# Building a minibinder against immunity protein 10

The target is immunity protein 10 of a polymorphic toxin system, from *Saccharothrix*; the stretch used may be one domain of it.

Target sequence: MVEVTARYFRFVEDEDDEVLEAGFAETEDGTGFVLLIQRSLYEPEEQEVRLGMDTYCLVSGGQSIYGGLRRAIRLDQGLDLTLSSEAAELLELPVDLQVRLDGQVAAAAEVLDALPRIVMWGREEERPELLGFDDGRSQDRPT

Starting binder, 80 residues: MSYKEVIERIKEDAKREVDEVVREKRSAEEKKAAAQRLFKEFFSRVYSSESALSEDSIDIWVIVDAYRGLFRYIRKLLLE

Structures and outcomes alike are computed here, and nothing has been measured in a laboratory.

## Helix 2 beside Leu51

The first candidate puts leucine in place of Lys32 on the binder's second helix. Lys32 lies against the target's Leu51, Met53 and Tyr66, and its side chain hydrogen-bonds to the backbone of Leu51. The call, a prediction like every one that follows: no real difference. The starting binder therefore remains the baseline, meaning the best design so far. Leu32 still rests on Leu51 and Met53. Shedding the charge probably costs little because those neighbours are themselves greasy.

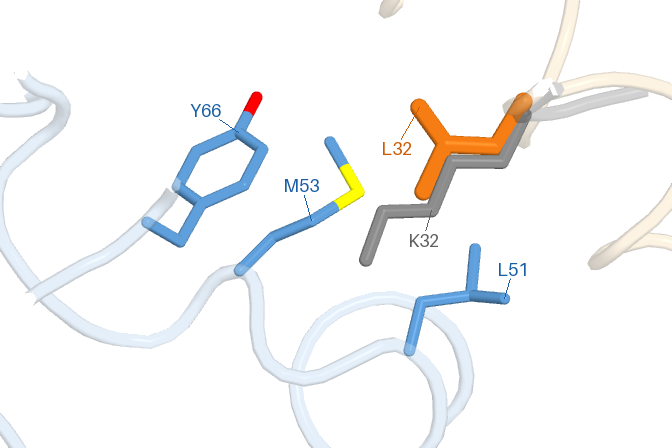
Leucine in place of Lys32, with the old side chain in gray, the new one in orange and the target's Leu51, Met53 and Tyr66 in blue. Each close-up shows one of several predicted models, with close polar atoms joined by dashes; the discussion ignores those that don't recur across predictions.

## The Gly30 loop and the charged strands

The next candidate makes four swaps: lysine in place of Tyr47, phenylalanine in place of Ile58, tyrosine in place of Asp65 and lysine in place of Arg72. Tyr47 sits against target Gly30 and Thr31 and hydrogen-bonds to the backbone of Asp29 and Gly30. Ile58 touches Asp29, Asp65 forms a salt bridge with Arg10, and Arg72 lies along Asp17 and Glu18, with a salt bridge to Glu18. In this variant, the interaction with the target is predicted to be far weaker, so the baseline stays. The modelled complex is too uncertain for its new contacts to be read, and the loss can't be pinned on any one swap.

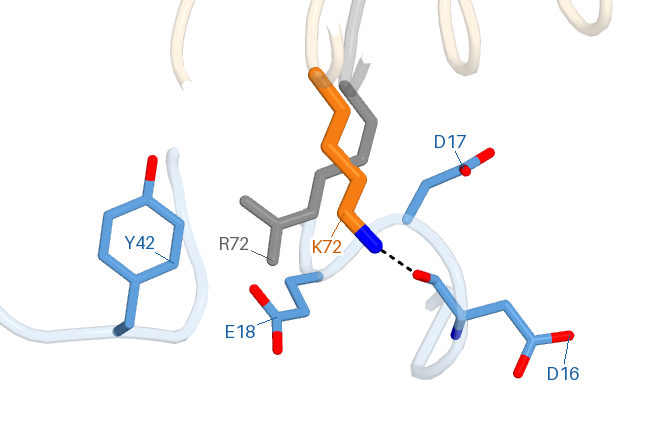
Lysine in place of Arg72, shown with the target's Asp16, Asp17, Glu18 and Tyr42.

A single swap follows, aspartate in place of Glu29. Glu29 leans on target Leu51 from helix 2. Here aspartate is predicted to lower binding, and the baseline is unchanged. Asp29 no longer keeps contact with the target, and neighbouring Ala28 and Lys32 lose their hold on Leu51 too. Aspartate has the same charge but a shorter side chain, so reach is the likely problem.

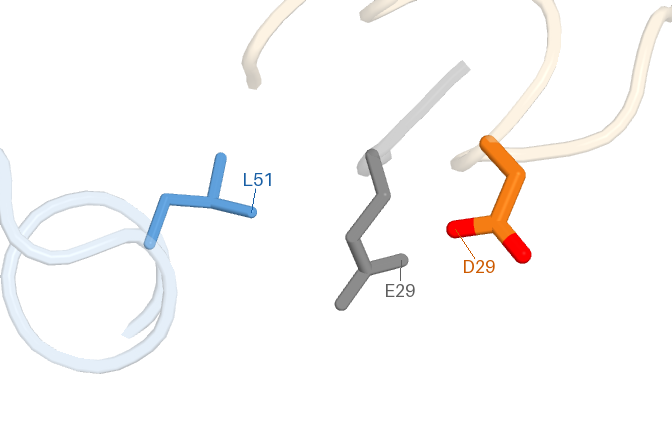
Aspartate in place of Glu29, shown with the target's Leu51.

## Around Tyr42, Glu48 and Met53

This candidate pairs methionine in place of Phe43 with serine in place of Arg75. Phe43 covers target Gly62. Arg75, on the third helix, does more: it hydrogen-bonds to Tyr42 and to the backbone of Met53, forms a salt bridge with Glu48 and lies against Met53. The predicted effect on target engagement is a reduction relative to the baseline, which stays. Met43 still covers Gly62, but Ser75 only grazes Met53 and Tyr66. A short, uncharged side chain can't replace arginine's pairing with Glu48, which probably contributes, though the two swaps aren't separated.

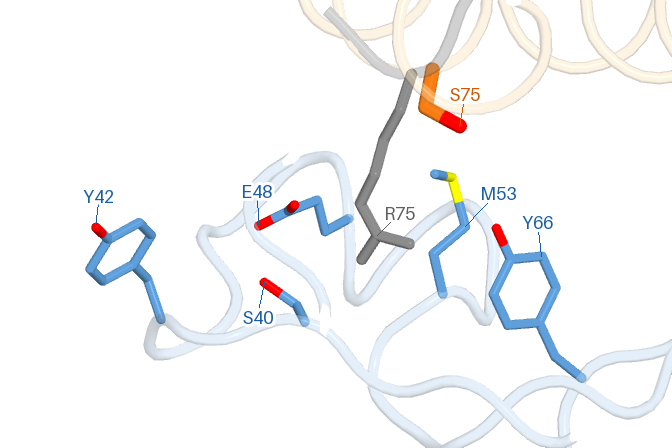
Serine in place of Arg75, shown with the target's Ser40, Tyr42, Glu48, Met53 and Tyr66.

Position 75 changes again in a set of four: glutamine in place of Lys40, glycine in place of Tyr47, glutamate in place of Asp65 and asparagine in place of Arg75. Lys40 grazes Gly62 and Gln63; the other three have the contacts already described. If this candidate is tested, it is expected to come out behind the baseline, which is kept. Gln40 gains a hydrogen bond to Gln63, yet Gly47 and Glu65 lose steady contact, and Asn75 keeps only Met53. Several anchors go at once, and glycine, for one, has no side chain with which to replace tyrosine's contacts.

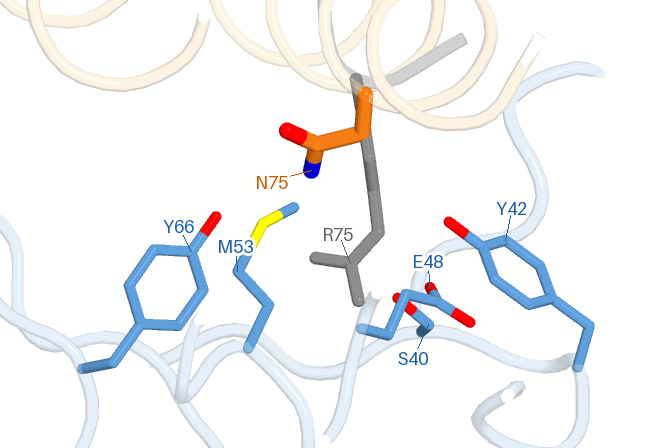
Asparagine in place of Arg75, shown with the target's Ser40, Tyr42, Glu48, Met53 and Tyr66.

## The acidic patch at Asp17 and Glu18

Four swaps come together next: tyrosine in place of Gln36, tyrosine in place of Arg72, arginine in place of Leu78 and phenylalanine in place of Leu79. Gln36 brushes target Ser64. Leu78 lies on Met53, and its backbone hydrogen-bonds to Gln47. Leu79 sits against Gln47 and Glu48. When the set is introduced into the baseline, predicted binding declines, and none of it is kept. Tyr72 moves onto Val19, while Arg78 and Phe79 find no lasting contact. Tyrosine has no positive charge to offer Glu18, which may be part of the loss.

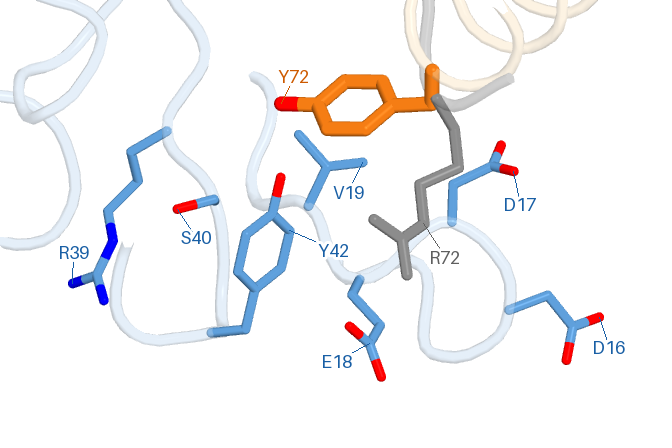
Tyrosine in place of Arg72, shown with the target's Asp16, Asp17, Glu18, Val19, Arg39, Ser40 and Tyr42.

Position 72 is also in the next pair, glutamate in place of Arg72 alongside isoleucine in place of Val64. Val64 rests on target Leu36. The call is worse, again as a prediction, and the baseline holds. Ile64 keeps Leu36, whereas Glu72 touches Asp17 but has lost the salt bridge with Glu18. A negative side chain beside two acidic residues is the more likely culprit, although the pair was only tried together.

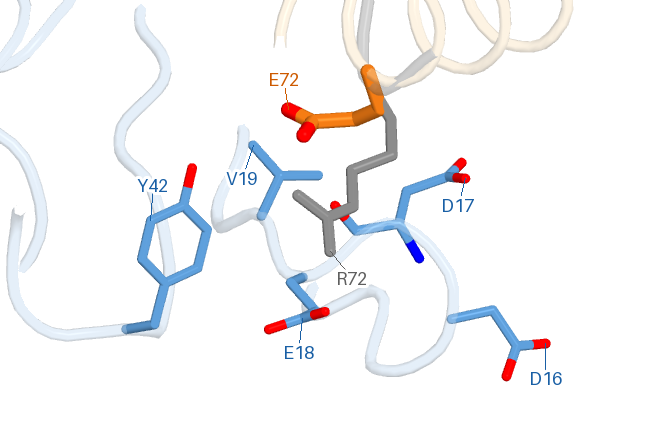
Glutamate in place of Arg72, shown with the target's Asp16, Asp17, Glu18, Val19 and Tyr42.

## The strand at Gln38

Now methionine takes the place of Glu50, which has no steady contact with the target, and glutamine takes the place of Phe71, which grazes Gln38 and Tyr66. In this variant, the interaction with the target is predicted to be strengthened, and both swaps join the baseline. Met50 still touches nothing steadily, but Gln71 now hydrogen-bonds to target Gln38. Pairing one polar side chain with another is a plausible source of the gain, though Met50 might help in ways the contacts don't show.

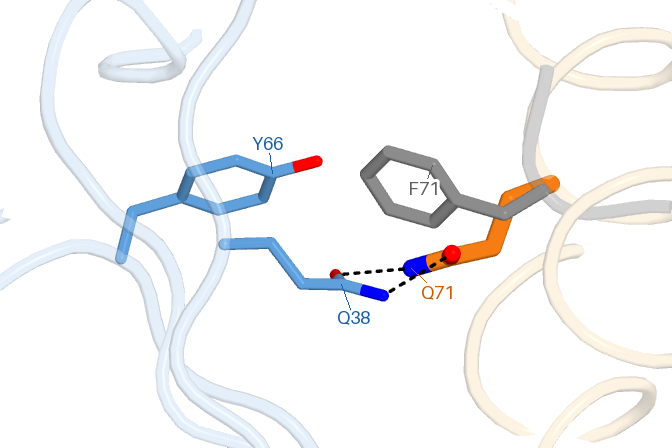
Glutamine in place of Phe71, shown with the target's Gln38 and Tyr66.

## Where the last helix meets Leu51 and Met53

Phenylalanine in place of Leu79 returns, this time alone. In the current baseline, Leu79 touches target Glu45, Gln47 and Glu48. Here phenylalanine is predicted to raise binding, and it is carried forward. Phe79 reaches Leu51 and Met53 while keeping Glu48, and Ala28 regains Leu51. A larger, greasy ring probably suits those two residues better.

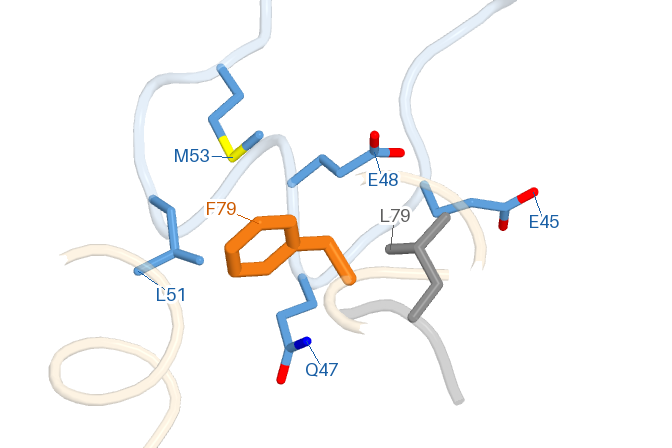
Phenylalanine in place of Leu79, shown with the target's Glu45, Gln47, Glu48, Leu51 and Met53.

The next candidate has four swaps: methionine in place of Lys32, glutamine in place of Phe39, histidine in place of Phe43 and isoleucine in place of Leu78. Lys32 holds Leu51, Phe39 grazes Gly62 and Ser64, Phe43 covers Gly62, and Leu78 offers its backbone bond to Gln47. The predicted effect on target engagement is an improvement over the baseline, so all four are kept. Met32 covers Leu51 and Met53, His43 covers Gly61 and Gly62, and Ile78 keeps the backbone bond. Gln36, itself unchanged, now hydrogen-bonds to Ser64. No single swap can claim the gain.

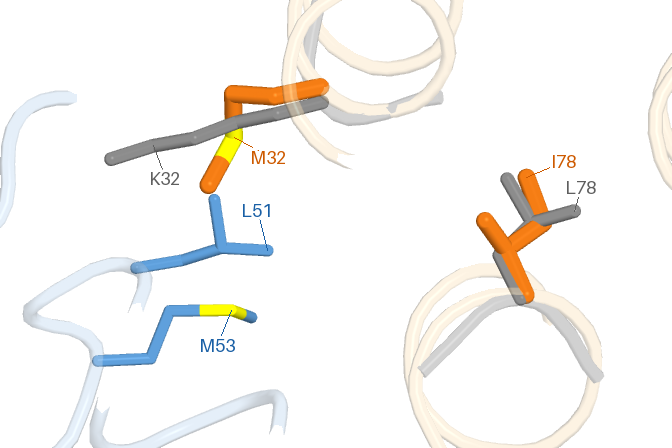
Methionine in place of Lys32 and isoleucine in place of Leu78, shown with the target's Leu51 and Met53.

Lysine in place of Arg75 is tried alone. Arg75 has the contacts seen before and now also lies against Tyr42. If tested, this candidate should come out level with the baseline, by prediction, and the baseline stays. Lys75 keeps the hydrogen bond to Tyr42, the salt bridge with Glu48 and its contact with Met53. Lysine is also long and positively charged, which likely explains the tie.

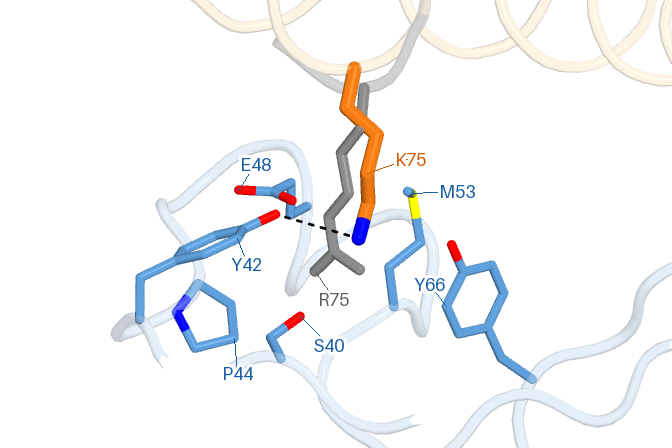
Lysine in place of Arg75, shown with the target's Ser40, Tyr42, Pro44, Glu48, Met53 and Tyr66.

Phenylalanine in place of Met32 comes with valine in place of Ala34, a residue without steady target contact. When both are introduced into the baseline, predicted binding holds steady, and neither is adopted. Phe32 keeps Leu51 and Met53 and adds Tyr66; Val34 touches nothing steadily. One greasy side chain seems to serve about as well as another.

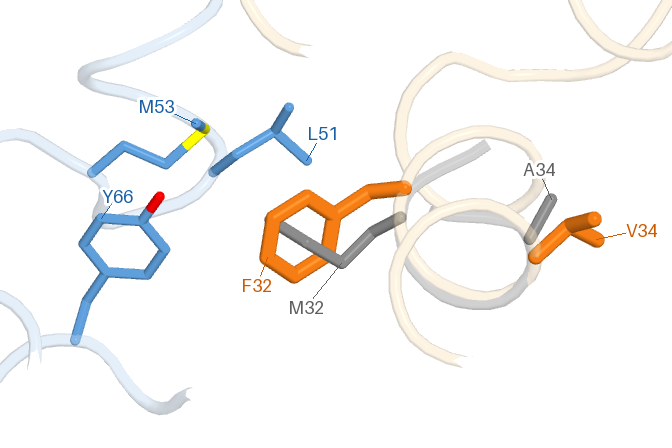
Phenylalanine in place of Met32 and valine in place of Ala34, shown with the target's Leu51, Met53 and Tyr66.

## Gln38 and the glycine loop

Leucine in place of Gln71 is a single swap at the residue bonded to target Gln38. The call is much worse, as predicted, and the baseline keeps its glutamine. Leu71 merely skims Gln38, since it can't hydrogen-bond through its side chain. Some contacts made by Lys40 and Arg68 vanish as well, but the contacts don't fully explain so large a drop.

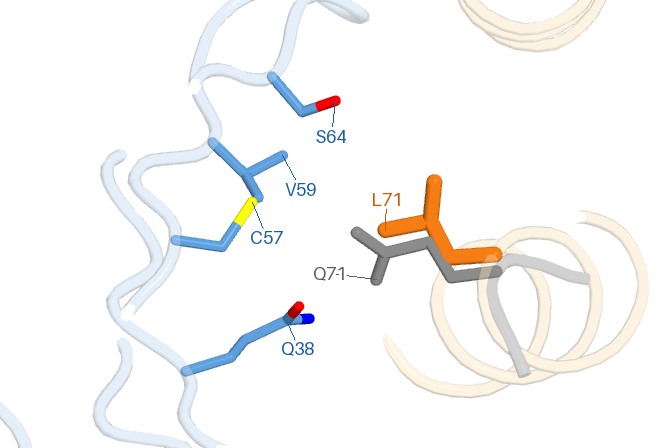
Leucine in place of Gln71, shown with the target's Gln38, Cys57, Val59 and Ser64.

Four swaps follow: glutamine in place of Lys40, serine in place of His43, aspartate in place of Trp61 and threonine in place of Tyr67. Lys40 hydrogen-bonds to the backbone of Gly61 and lies on Gly62 and Gln63. His43 covers Gly61 and Gly62. Trp61 sits among Tyr8, Phe9, Arg10 and Gly23, and Tyr67 touches Val59 and Gly62, with a hydrogen bond to the backbone of Gly62. In this variant, the interaction is predicted to be severely weakened, and the baseline stays. The new contacts can't be read reliably. Losing two large aromatic residues may well matter, but the blame can't be divided.

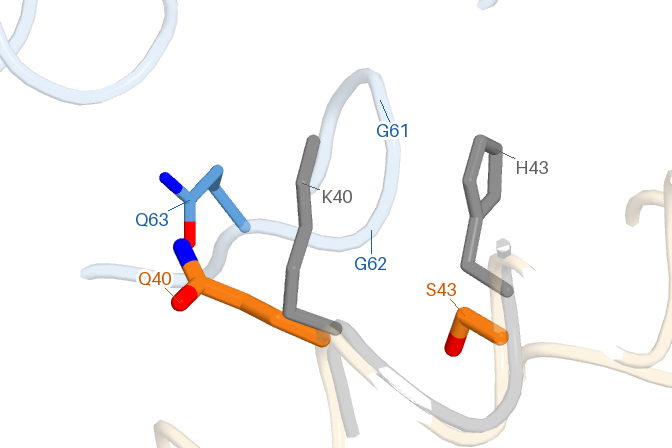
Glutamine in place of Lys40 and serine in place of His43, laid onto the earlier design's pose, with the target's Gly61, Gly62 and Gln63.

## The charged residues of helix 3

Histidine in place of Arg72 is paired with phenylalanine in place of Met32. Arg72 now hydrogen-bonds to the backbone of Asp17, touches Asp17 and Tyr42, and keeps its salt bridge with Glu18. Here the pair is predicted to keep binding steady, and the baseline is unchanged. His72 bonds to the backbone of Asp16 and Asp17, and the binder's Lys76 picks up a salt bridge with Glu18, which may compensate for the lost arginine.

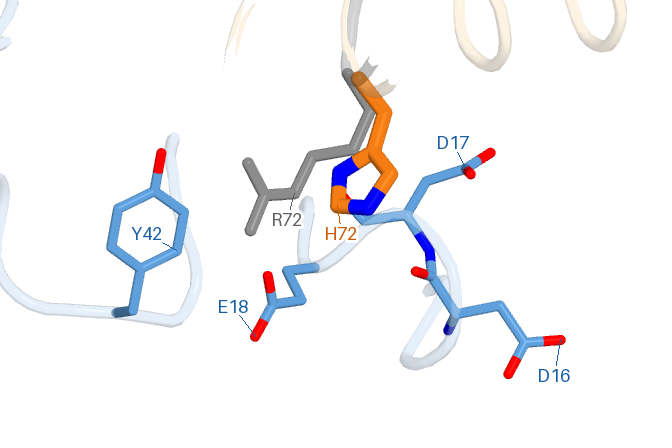
Histidine in place of Arg72, shown with the target's Asp16, Asp17, Glu18 and Tyr42.

Lysine in place of Arg75 reappears, now with tyrosine in place of His43. The predicted effect on target engagement is comparable to the baseline, which stays. Tyr43 still covers Gly61 and Gly62. Lys75 keeps Tyr42 and Met53 but not the salt bridge with Glu48, so that bridge may not be essential.

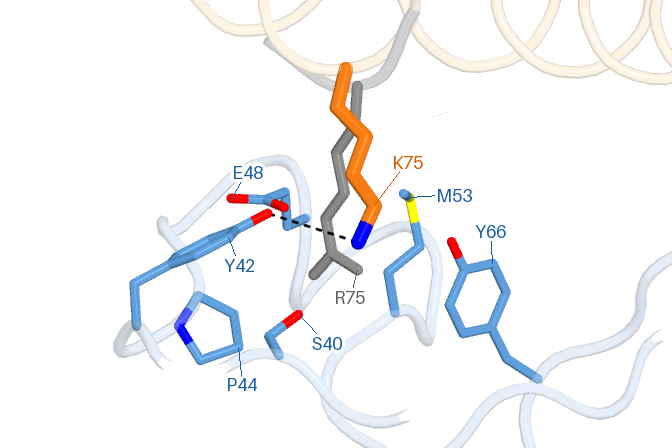
Lysine in place of Arg75, shown with the target's Ser40, Tyr42, Pro44, Glu48, Met53 and Tyr66.

The next candidate carries lysine in place of Ile60, glutamate in place of Trp61, tyrosine in place of Arg75 and phenylalanine in place of Glu80. Ile60 nestles against Ala25, Glu28 and Gly30 and shares a backbone hydrogen bond with Glu28. Glu80 hydrogen-bonds to Tyr42 and touches Glu45 and Glu48, despite the like charge of Glu48. If tested, this candidate is expected to fall far behind the baseline, which stands. Its pose is too uncertain to interpret, and the four swaps can't be told apart.

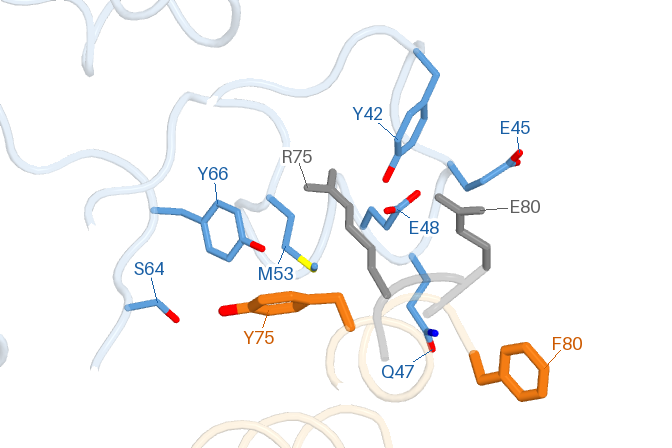
Tyrosine in place of Arg75 and phenylalanine in place of Glu80, laid onto the earlier design's pose, with the target's Tyr42, Glu45, Gln47, Glu48, Met53, Ser64 and Tyr66.

## The finished interface

The best design overall is the baseline that gained Met32, Gln39, His43 and Ile78, on top of Met50, Gln71 and Phe79. It is predicted to be far better than the starting binder.

Final binder: MSYKEVIERIKEDAKREVDEVVREKRSAEEKMAAAQRLQKEFHSRVYSSMSALSEDSIDIWVIVDAYRGLQRYIRKLIFE

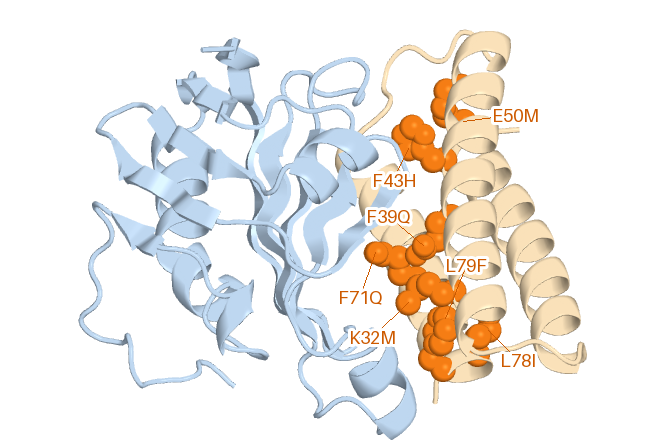
The whole final complex, with the target in pale blue, the binder in pale orange and the side chains that differ from the start as orange spheres.

## What this target wants from a binder

Around Leu51 and Met53, the predictions favor greasy side chains. Phenylalanine at 79 helps on its own, while leucine, methionine and phenylalanine are all accepted at 32, though the original lysine also ties with leucine there. Glutamate at 29 is worth keeping, because shortening it alone costs predicted binding.

At 71, opposite Gln38, they favor glutamine and speak strongly against leucine. At 75, near Tyr42 and Glu48, a long, positive side chain works: arginine and lysine tie, while serine, asparagine and tyrosine appear only in losing groups. At 72, beside Asp17 and Glu18, arginine is a sound choice and histidine is tolerated; glutamate looks risky, though it was never tried alone. Arg68, never changed, also forms salt bridges with Asp14, Asp17 and Glu21.

By the glycine loop, position 43 accepts histidine or tyrosine. Trp61, Ile60, Tyr47, Asp65 and Tyr67 have contacts worth preserving, but each was changed only within a losing group, so their individual importance remains an inference. The caution the predictions support best is against replacing several of these contact residues at once.